# Side-chain changes in a nanobody against a Bathyarchaeota CSD domain-containing protein

Target, a CSD domain-containing protein from unclassified Candidatus Bathyarchaeota: MKGKIAKYFSFKGYGFIDIEGSEDDIFFHSSSYPAISTPEVNTQVEFKVIETPKGKEATEITIVTTDKAEA

Starting nanobody, numbered sequentially along the chain: QVQLVESGGGLVQAGGSLRLSCAASGNDSKYSEMGWYRQTPGSQRELVATILVLYGGFAGNTNYVDSVKGRFTISGDNAKNTVYLQMSSLKPEDTAVYYCNLEVFLPGGRPDYYYWGQGTQVTVSS

In silico complex, binder last:
Amino acid sequence: MKGKIAKYFSFKGYGFIDIEGSEDDIFFHSSSYPAISTPEVNTQVEFKVIETPKGKEATEITIVTTDKAEA
Amino acid sequence: QVQLVESGGGLVQAGGSLRLSCAASGNDSKYSEMGWYRQTPGSQRELVATILVLYGGFAGNTNYVDSVKGRFTISGDNAKNTVYLQMSSLKPEDTAVYYCNLEVFLPGGRPDYYYWGQGTQVTVSS
Repeated sequence: MKGKIAKYFSFKGYGFIDIEGSEDDIFFHSSSYPAISTPEVNTQVEFKVIETPKGKEATEITIVTTDKAEA
Repeated sequence: QVQLVESGGGLVQAGGSLRLSCAASGNDSKYSEMGWYRQTPGSQRELVATILVLYGGFAGNTNYVDSVKGRFTISGDNAKNTVYLQMSSLKPEDTAVYYCNLEVFLPGGRPDYYYWGQGTQVTVSS
């Protein structure tokens, strides 16, 4: 699935992803985010959604880059 | 309307224990956080502990300030909409007014709301 980082609380280690076409944000823990990066608001991401007893959670998050293939 | 009612404060000897309670009503948000802050005269309020609330239930994702780790435990009772702070191995440095907090997370990056209780005094004597 694809979405954008809506909120991130660096001290607490979690945040929420906004999904196009959905009214609900998806919770994520920072441990599911690439370790070399810090979540930033509006960063585009791709992820899997799992069902937990506490609700839906995003996992295996990757950053969608717009790197140009040509110079 | 959100209301937060704290209880459980008091005077206790060093090394003792107390359990604080904060009963919440009126919170209908999908995503929020409850917790405890404390304040001494002349200082800013300090975060003590937080617990994540998802879809009206306590999620168990908790945070603590380093000075209380291993001594304080935050927990919640979904049936009572109540958060607890179990304080153990209390020190004189833990003396403060303890405030219950509710932070409501609005979707789409909108500004969050904050609600505060009236505070309950905890005094730890040596």

All structures and binding effects described here were computed, and none has been tested by experiment.

## Design 1: Y31E and L106K

Changing the binder's CDR1 at Y31E and CDR3 at L106K was predicted to weaken binding. Neither this variant nor the starting nanobody adopted a reliable binding pose, so no contacts could explain the result. The starting sequence remained the parent, the best design so far.

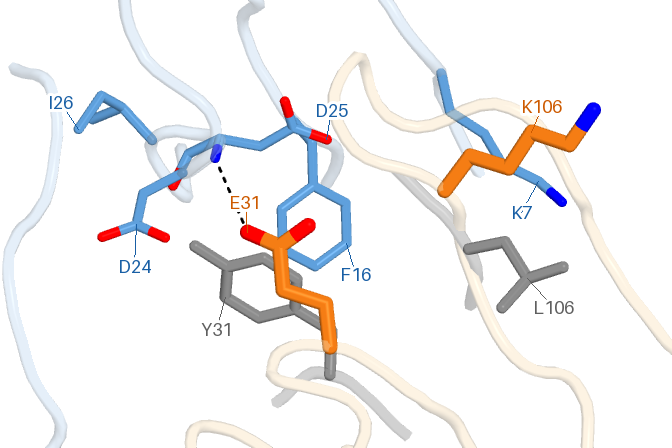
Y31E and L106K near target Lys7, Phe16, Asp24 and Asp25, with old side chains gray, new ones orange and target residues blue. These views use one predicted model apiece and draw its polar contacts as dashes; the text goes by what most predictions agree on, which may be fewer bonds.

## Design 2: F105I

F105I in CDR3 underperformed in silico and was dropped. It replaced an aromatic ring with a smaller, branched side chain, but neither sequence had a dependable pose from which to read the cause.

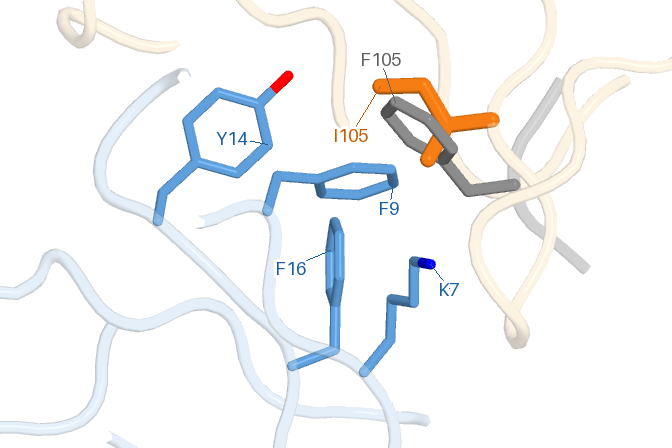
F105I with target Lys7, Phe9, Tyr14 and Phe16.

## Design 3: P107K

P107K in CDR3 was predicted to strengthen binding, and this design became the parent. A defined pose emerged where the proline version had none. Binder Lys107 formed salt bridges with target Asp18 and Asp25, hydrogen-bonded to the Ser22 backbone, and lay against Glu23 and Asp25. Its long, positive side chain probably anchored the loop in this acidic patch.

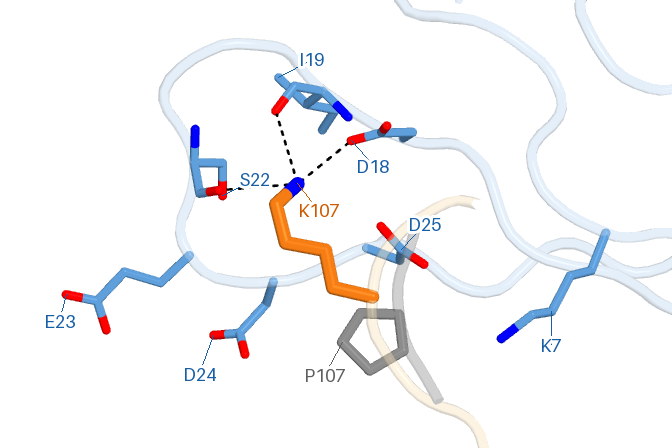
P107K with target Asp18, Ser22, Glu23 and Asp25.

## Design 4: L54Y

With L54Y in CDR2, the nanobody was expected to be a weaker binder. The parent's Leu54 rested on target Phe27, whereas the tyrosine variant could not be placed with confidence. The larger, more polar ring may have fitted this hydrophobic contact poorly. Leucine was retained.

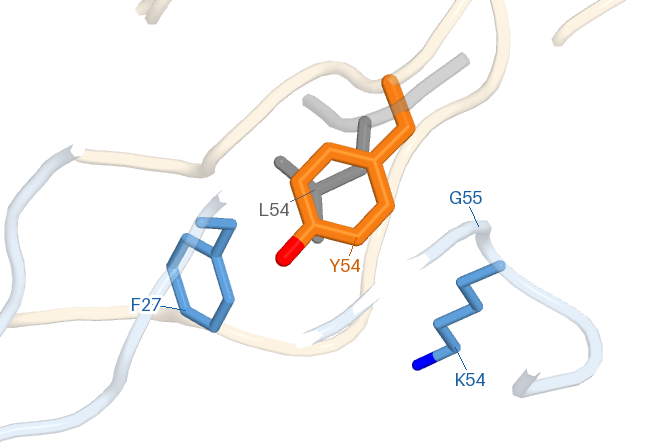
L54Y with target Phe27, Lys54 and Gly55.

## Design 5: E33F, Y55D and F105N

Together, E33F, Y55D and F105N were predicted to weaken binding sharply and were discarded. In the parent, Glu33 (CDR1) paired with target Lys12 and hydrogen-bonded to Tyr14. Binder Tyr55 (CDR2) lay on target Gly55, and binder Phe105 contacted target Phe9, Tyr14 and Phe16. The variant lacked both that charge and those rings and had no reliable pose, though no single change could be blamed.

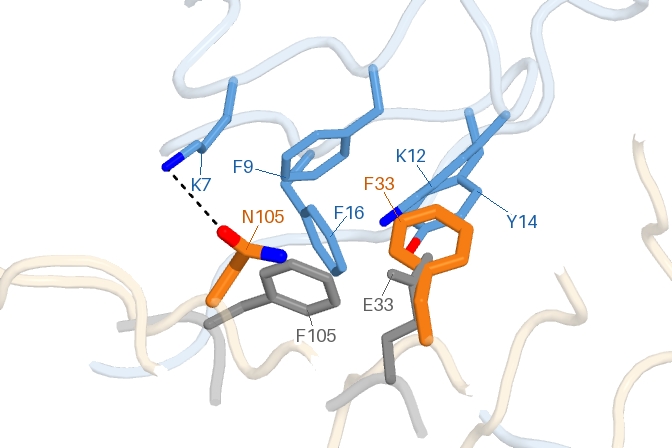
F105N and E33F with target Phe9, Lys12, Tyr14 and Phe16.

## Design 6: F105I and L106G

The CDR3 pair F105I and L106G was expected to hurt and was not kept. The pose became uncertain. Isoleucine may have covered the target's aromatic patch less well than Phe105, consistent with design 2. Binder Leu106 had hydrogen-bonded to target Lys7 through its backbone, which glycine could have made too flexible.

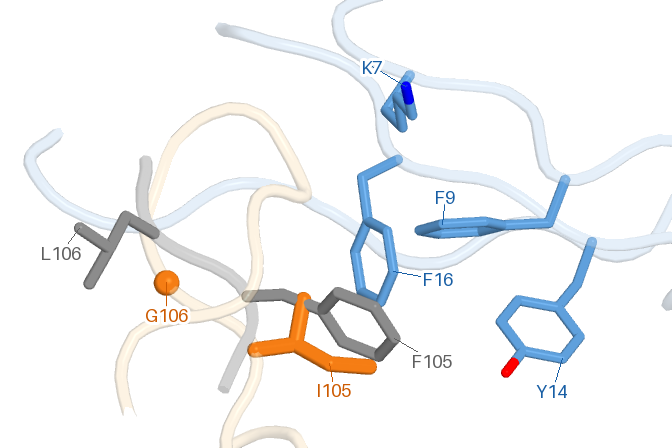
F105I and L106G with target Lys7, Phe9, Tyr14 and Phe16.

## Design 7: L106F

The L106F variant was predicted to bind more weakly, leaving the parent in place. It yielded no trustworthy pose. Binder Leu106 had engaged target Lys7 only through its backbone, so the contacts did not explain the cost of the ring.

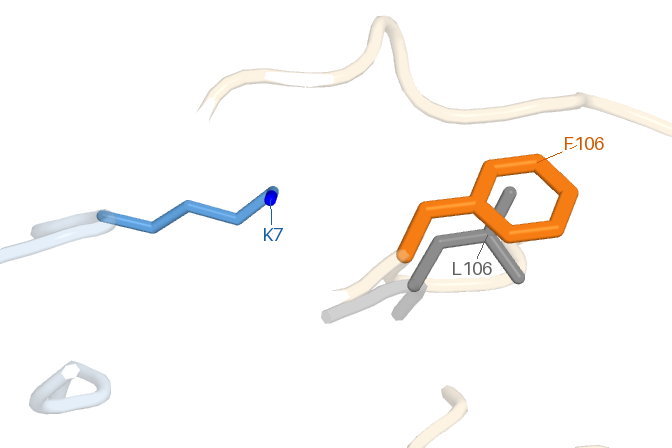
L106F beside target Lys7.

## Design 8: F105E and G108K

F105E with G108K underperformed badly in silico and was set aside. No defined pose remained. Glutamate put a charge where binder Phe105 had met the target's aromatic rings. Lysine replaced binder Gly108, whose backbone had hydrogen-bonded to target Asp25, and may have restricted the shape of CDR3. Either change could have been responsible.

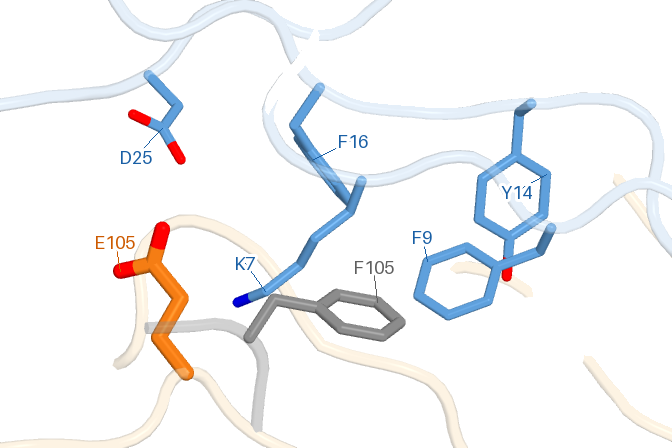
F105E, laid onto the parent's pose, with target Phe9, Tyr14, Phe16 and Asp25.

## Design 9: Y31H

Y31H in CDR1 was expected to help and was carried forward. Like tyrosine, binder His31 contacted target Phe16 and hydrogen-bonded to the Asp25 backbone, although it no longer packed against Asp25. Binder Tyr55 also gained a contact with target Lys56. The smaller ring may have supplied the same hydrogen bond with a better fit.

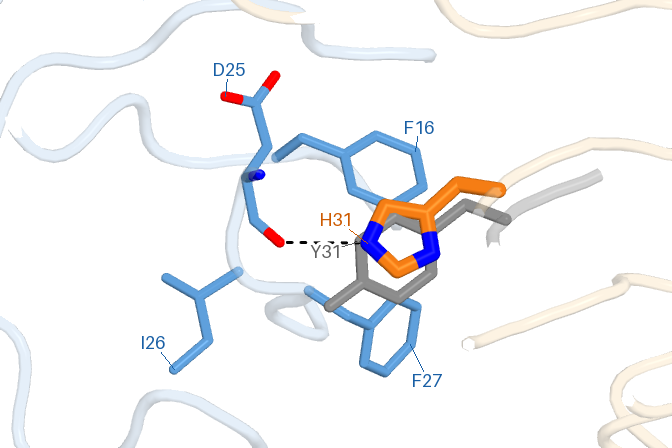
Y31H with target Phe16, Asp25 and Phe27.

## Design 10: E33D and D112N

Combining E33D in CDR1 with D112N in CDR3 gave a design predicted to bind more tightly, which became the parent. Binder Asp33 kept the salt bridge to target Lys12 and the hydrogen bond to Tyr14, but the shorter side chain lost its packing against Lys12. Binder Asn112 still lay on target Lys7, without the former salt bridge. These losses did not explain the gain, and neither change could be credited alone.

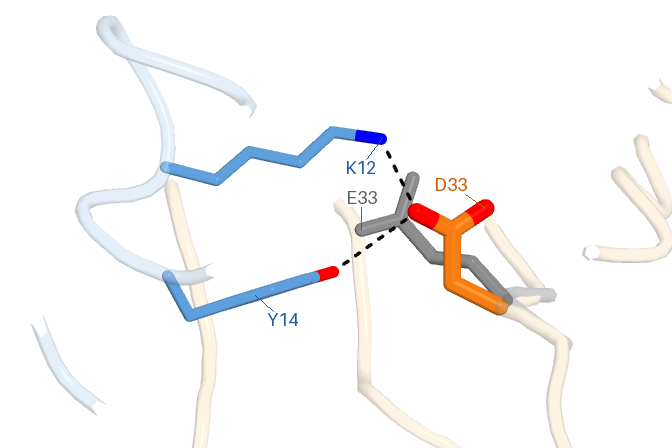
E33D with target Lys12 and Tyr14.

## Design 11: K107R and G108I

K107R and G108I were expected to produce a much weaker binder, and both were rejected. The parent's Lys107 bridged target Asp18 and Asp25 and hydrogen-bonded to the Ile19 and Ser22 backbones, while its Gly108 backbone bonded to target Lys7 and Asp25. The variant had no reliable pose despite keeping the positive charge. Arginine's broader tip or isoleucine's branching may have disturbed this network.

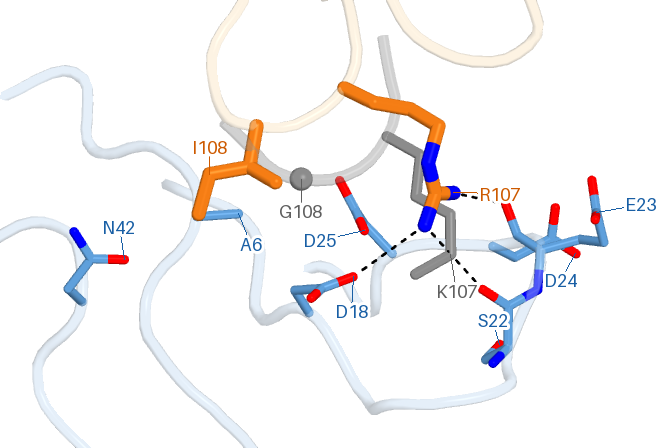
K107R and G108I with target Asp18, Ser22, Glu23 and Asp25.

## Design 12: L52W, A59E and K107E

A design carrying L52W, A59E and K107E was predicted to bind far more weakly and was not pursued. In the parent's CDR2, Leu52 contacted target Tyr14 and Phe27, and Ala59 touched target Lys54. Both positions were enlarged, and the pose was no longer defined. Charge reversal at binder position 107 plausibly caused repulsion from target Asp18 and Asp25, but its effect was not isolated.

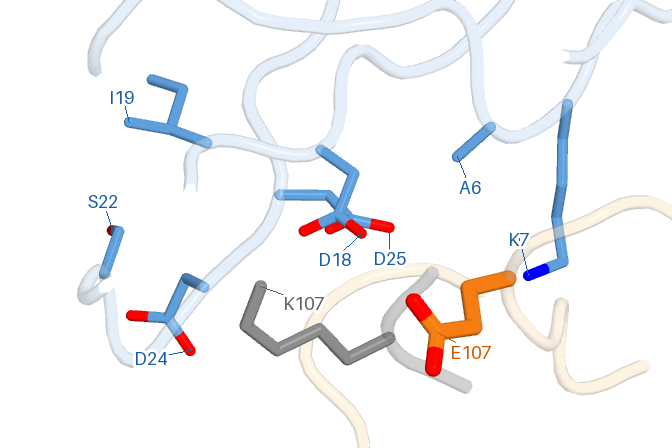
K107E, laid onto the parent's pose, with target Asp18, Ser22, Asp24 and Asp25.

## Design 13: D33V, L52P and Y55N

D33V, L52P and Y55N were jointly expected to hurt severely, so the parent stood. No dependable pose was found. Valine could not reproduce binder Asp33's polar bonds to target Lys12 and Tyr14. Proline may have distorted CDR2 where Leu52 had met target Tyr14 and Phe27, and asparagine removed the ring that had covered target Gly55.

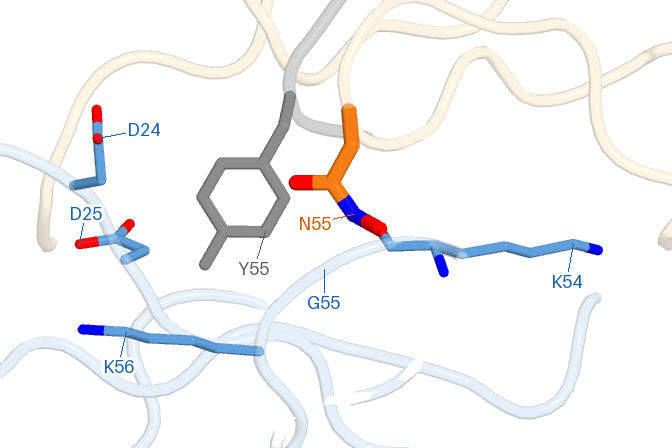
Y55N with target Lys54, Gly55 and Lys56.

## Design 14: E103L, L106R and Y114H

The CDR3 changes E103L, L106R and Y114H outperformed the parent in silico and were all adopted. Binder Glu103 had formed a salt bridge with target Lys12, which Leu103 only grazed. Binder Arg106 preserved the backbone hydrogen bond to target Lys7, and position 114 made no persistent contact with either side chain. Binder Phe105 newly reached target Lys7, suggesting a small adjustment of the loop, but the gain could not be assigned to one change.

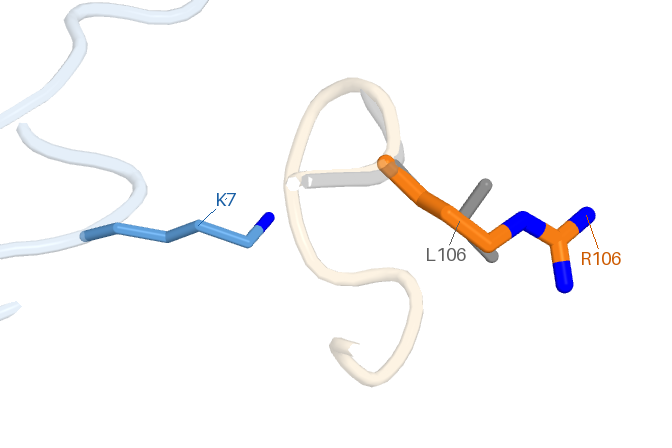
L106R beside target Lys7.

## Design 15: T50Q, L54I and K107N

Predicted binding was much weaker with T50Q, L54I and K107N, and none was kept. The parent's Thr50 had only brushed target Lys12, while its Leu54 rested on target Phe16 and Phe27. The variant lacked a settled pose. Neutral asparagine could not replace Lys107's salt bridges to target Asp18 and Asp25, a likely cost, although the changes at binder positions 50 and 54 may also have contributed.

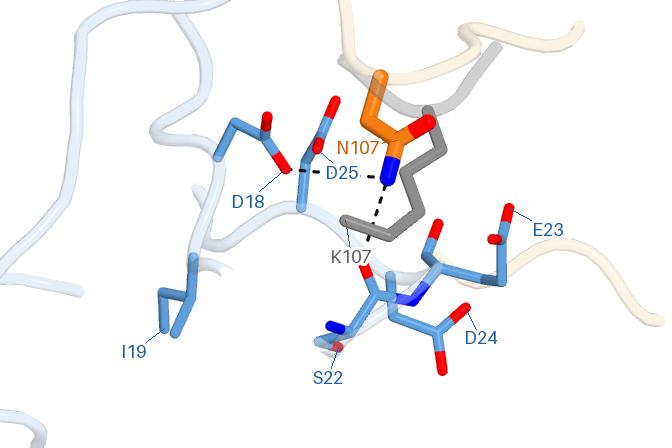
K107N with target Asp18, Ser22, Glu23 and Asp25.

## Design 16: G57R

G57R in CDR2 left predicted binding about the same and was not adopted. Neither glycine nor arginine made lasting contact with the target, which probably explained the tolerance. Elsewhere, binder Thr50 packed against target Lys12, while binder Tyr55 lost its contact with Lys56.

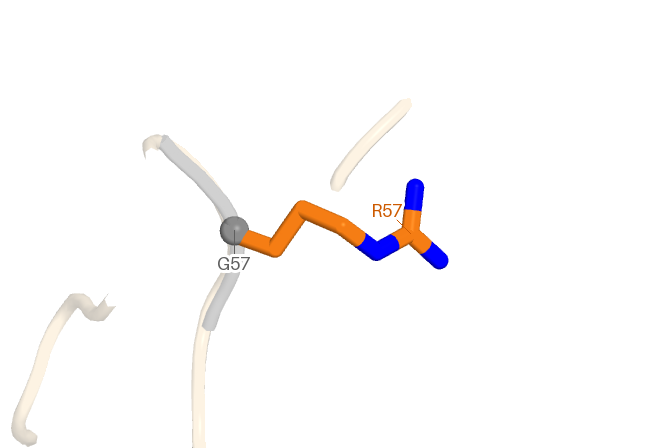
G57R, with no target residue close enough to be drawn.

## Design 17: D33E, R106L and G108I

D33E, R106L and G108I were predicted to weaken binding greatly, and the parent was retained. The variant could not be placed reliably. Glu33 and Leu106 had both supported a pose in earlier parents, making binder Ile108 the likeliest, though unproven, cause. Its bulk may have disrupted the backbone hydrogen bonds that Gly108 made to target Lys7 and Asp25.

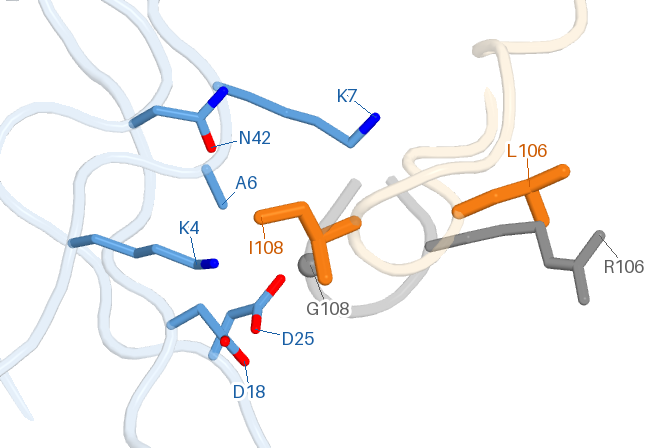
G108I and R106L with target Lys7, Asp18 and Asp25.

## Design 18: D28N

D28N in CDR1 performed about as well as the parent in silico and was not carried forward. Neither side chain engaged the target consistently, so the charge appeared to matter little. Binder Tyr55 again lost contact with target Lys56, at no evident cost.

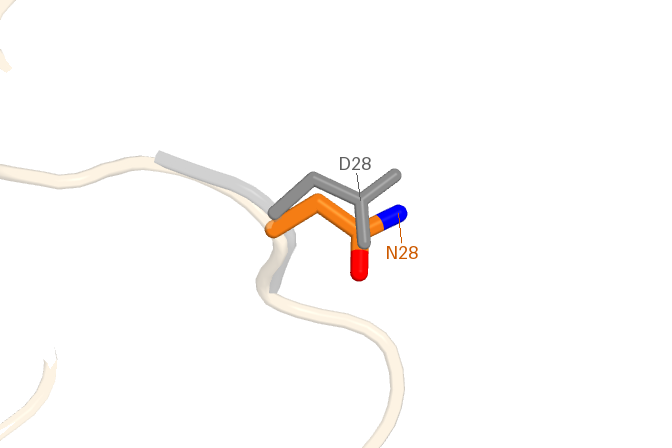
D28N, with no target residue near enough to be shown.

## Final design and preferences of the target

Design 14 was the best overall, carrying Y31H, E33D, E103L, L106R, P107K, D112N and Y114H. It was expected to be a far stronger binder than the starting nanobody, with moderate confidence in the modeled interface.

Final sequence: QVQLVESGGGLVQAGGSLRLSCAASGNDSKHSDMGWYRQTPGSQRELVATILVLYGGFAGNTNYVDSVKGRFTISGDNAKNTVYLQMSSLKPEDTAVYYCNLLVFRKGGRPNYHYWGQGTQVTVSS

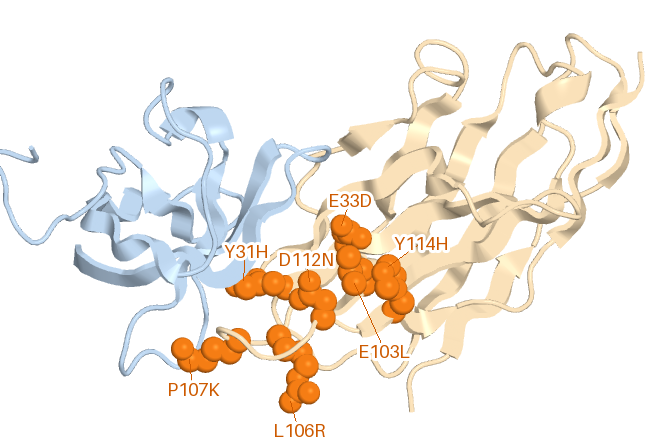
The final complex, with the target pale blue, the binder pale orange and side chains that differ from the start as orange spheres.

The predictions favored complementary charges on either side of an aromatic surface. Binder Lys107 was the clearest anchor, reaching target Asp18 and Asp25, and binder Lys30 paired with nearby Asp24. A carboxylate at binder position 33 served target Lys12 and Tyr14.

Between these sites, the models favored ring-bearing and hydrophobic binder residues. Phe105 covered target Phe9, Tyr14 and Phe16, while Leu52 and Leu54 flanked target Phe27. His31 combined contact with target Phe16 and a hydrogen bond to the Asp25 backbone, and Tyr55 lay over target Gly55. Target Lys7 was held by the CDR3 backbone at Arg106, Gly108 and Arg110. Salt bridges from binder positions 103 and 112 appeared dispensable, and positions 28 and 57 tolerated the changes tried.

Single changes argued against isoleucine at binder position 105, tyrosine at 54 and phenylalanine at 106. Evidence from combined changes also disfavored replacing Lys107, adding a side chain at Gly108, removing the acid at 33 or making position 105 polar.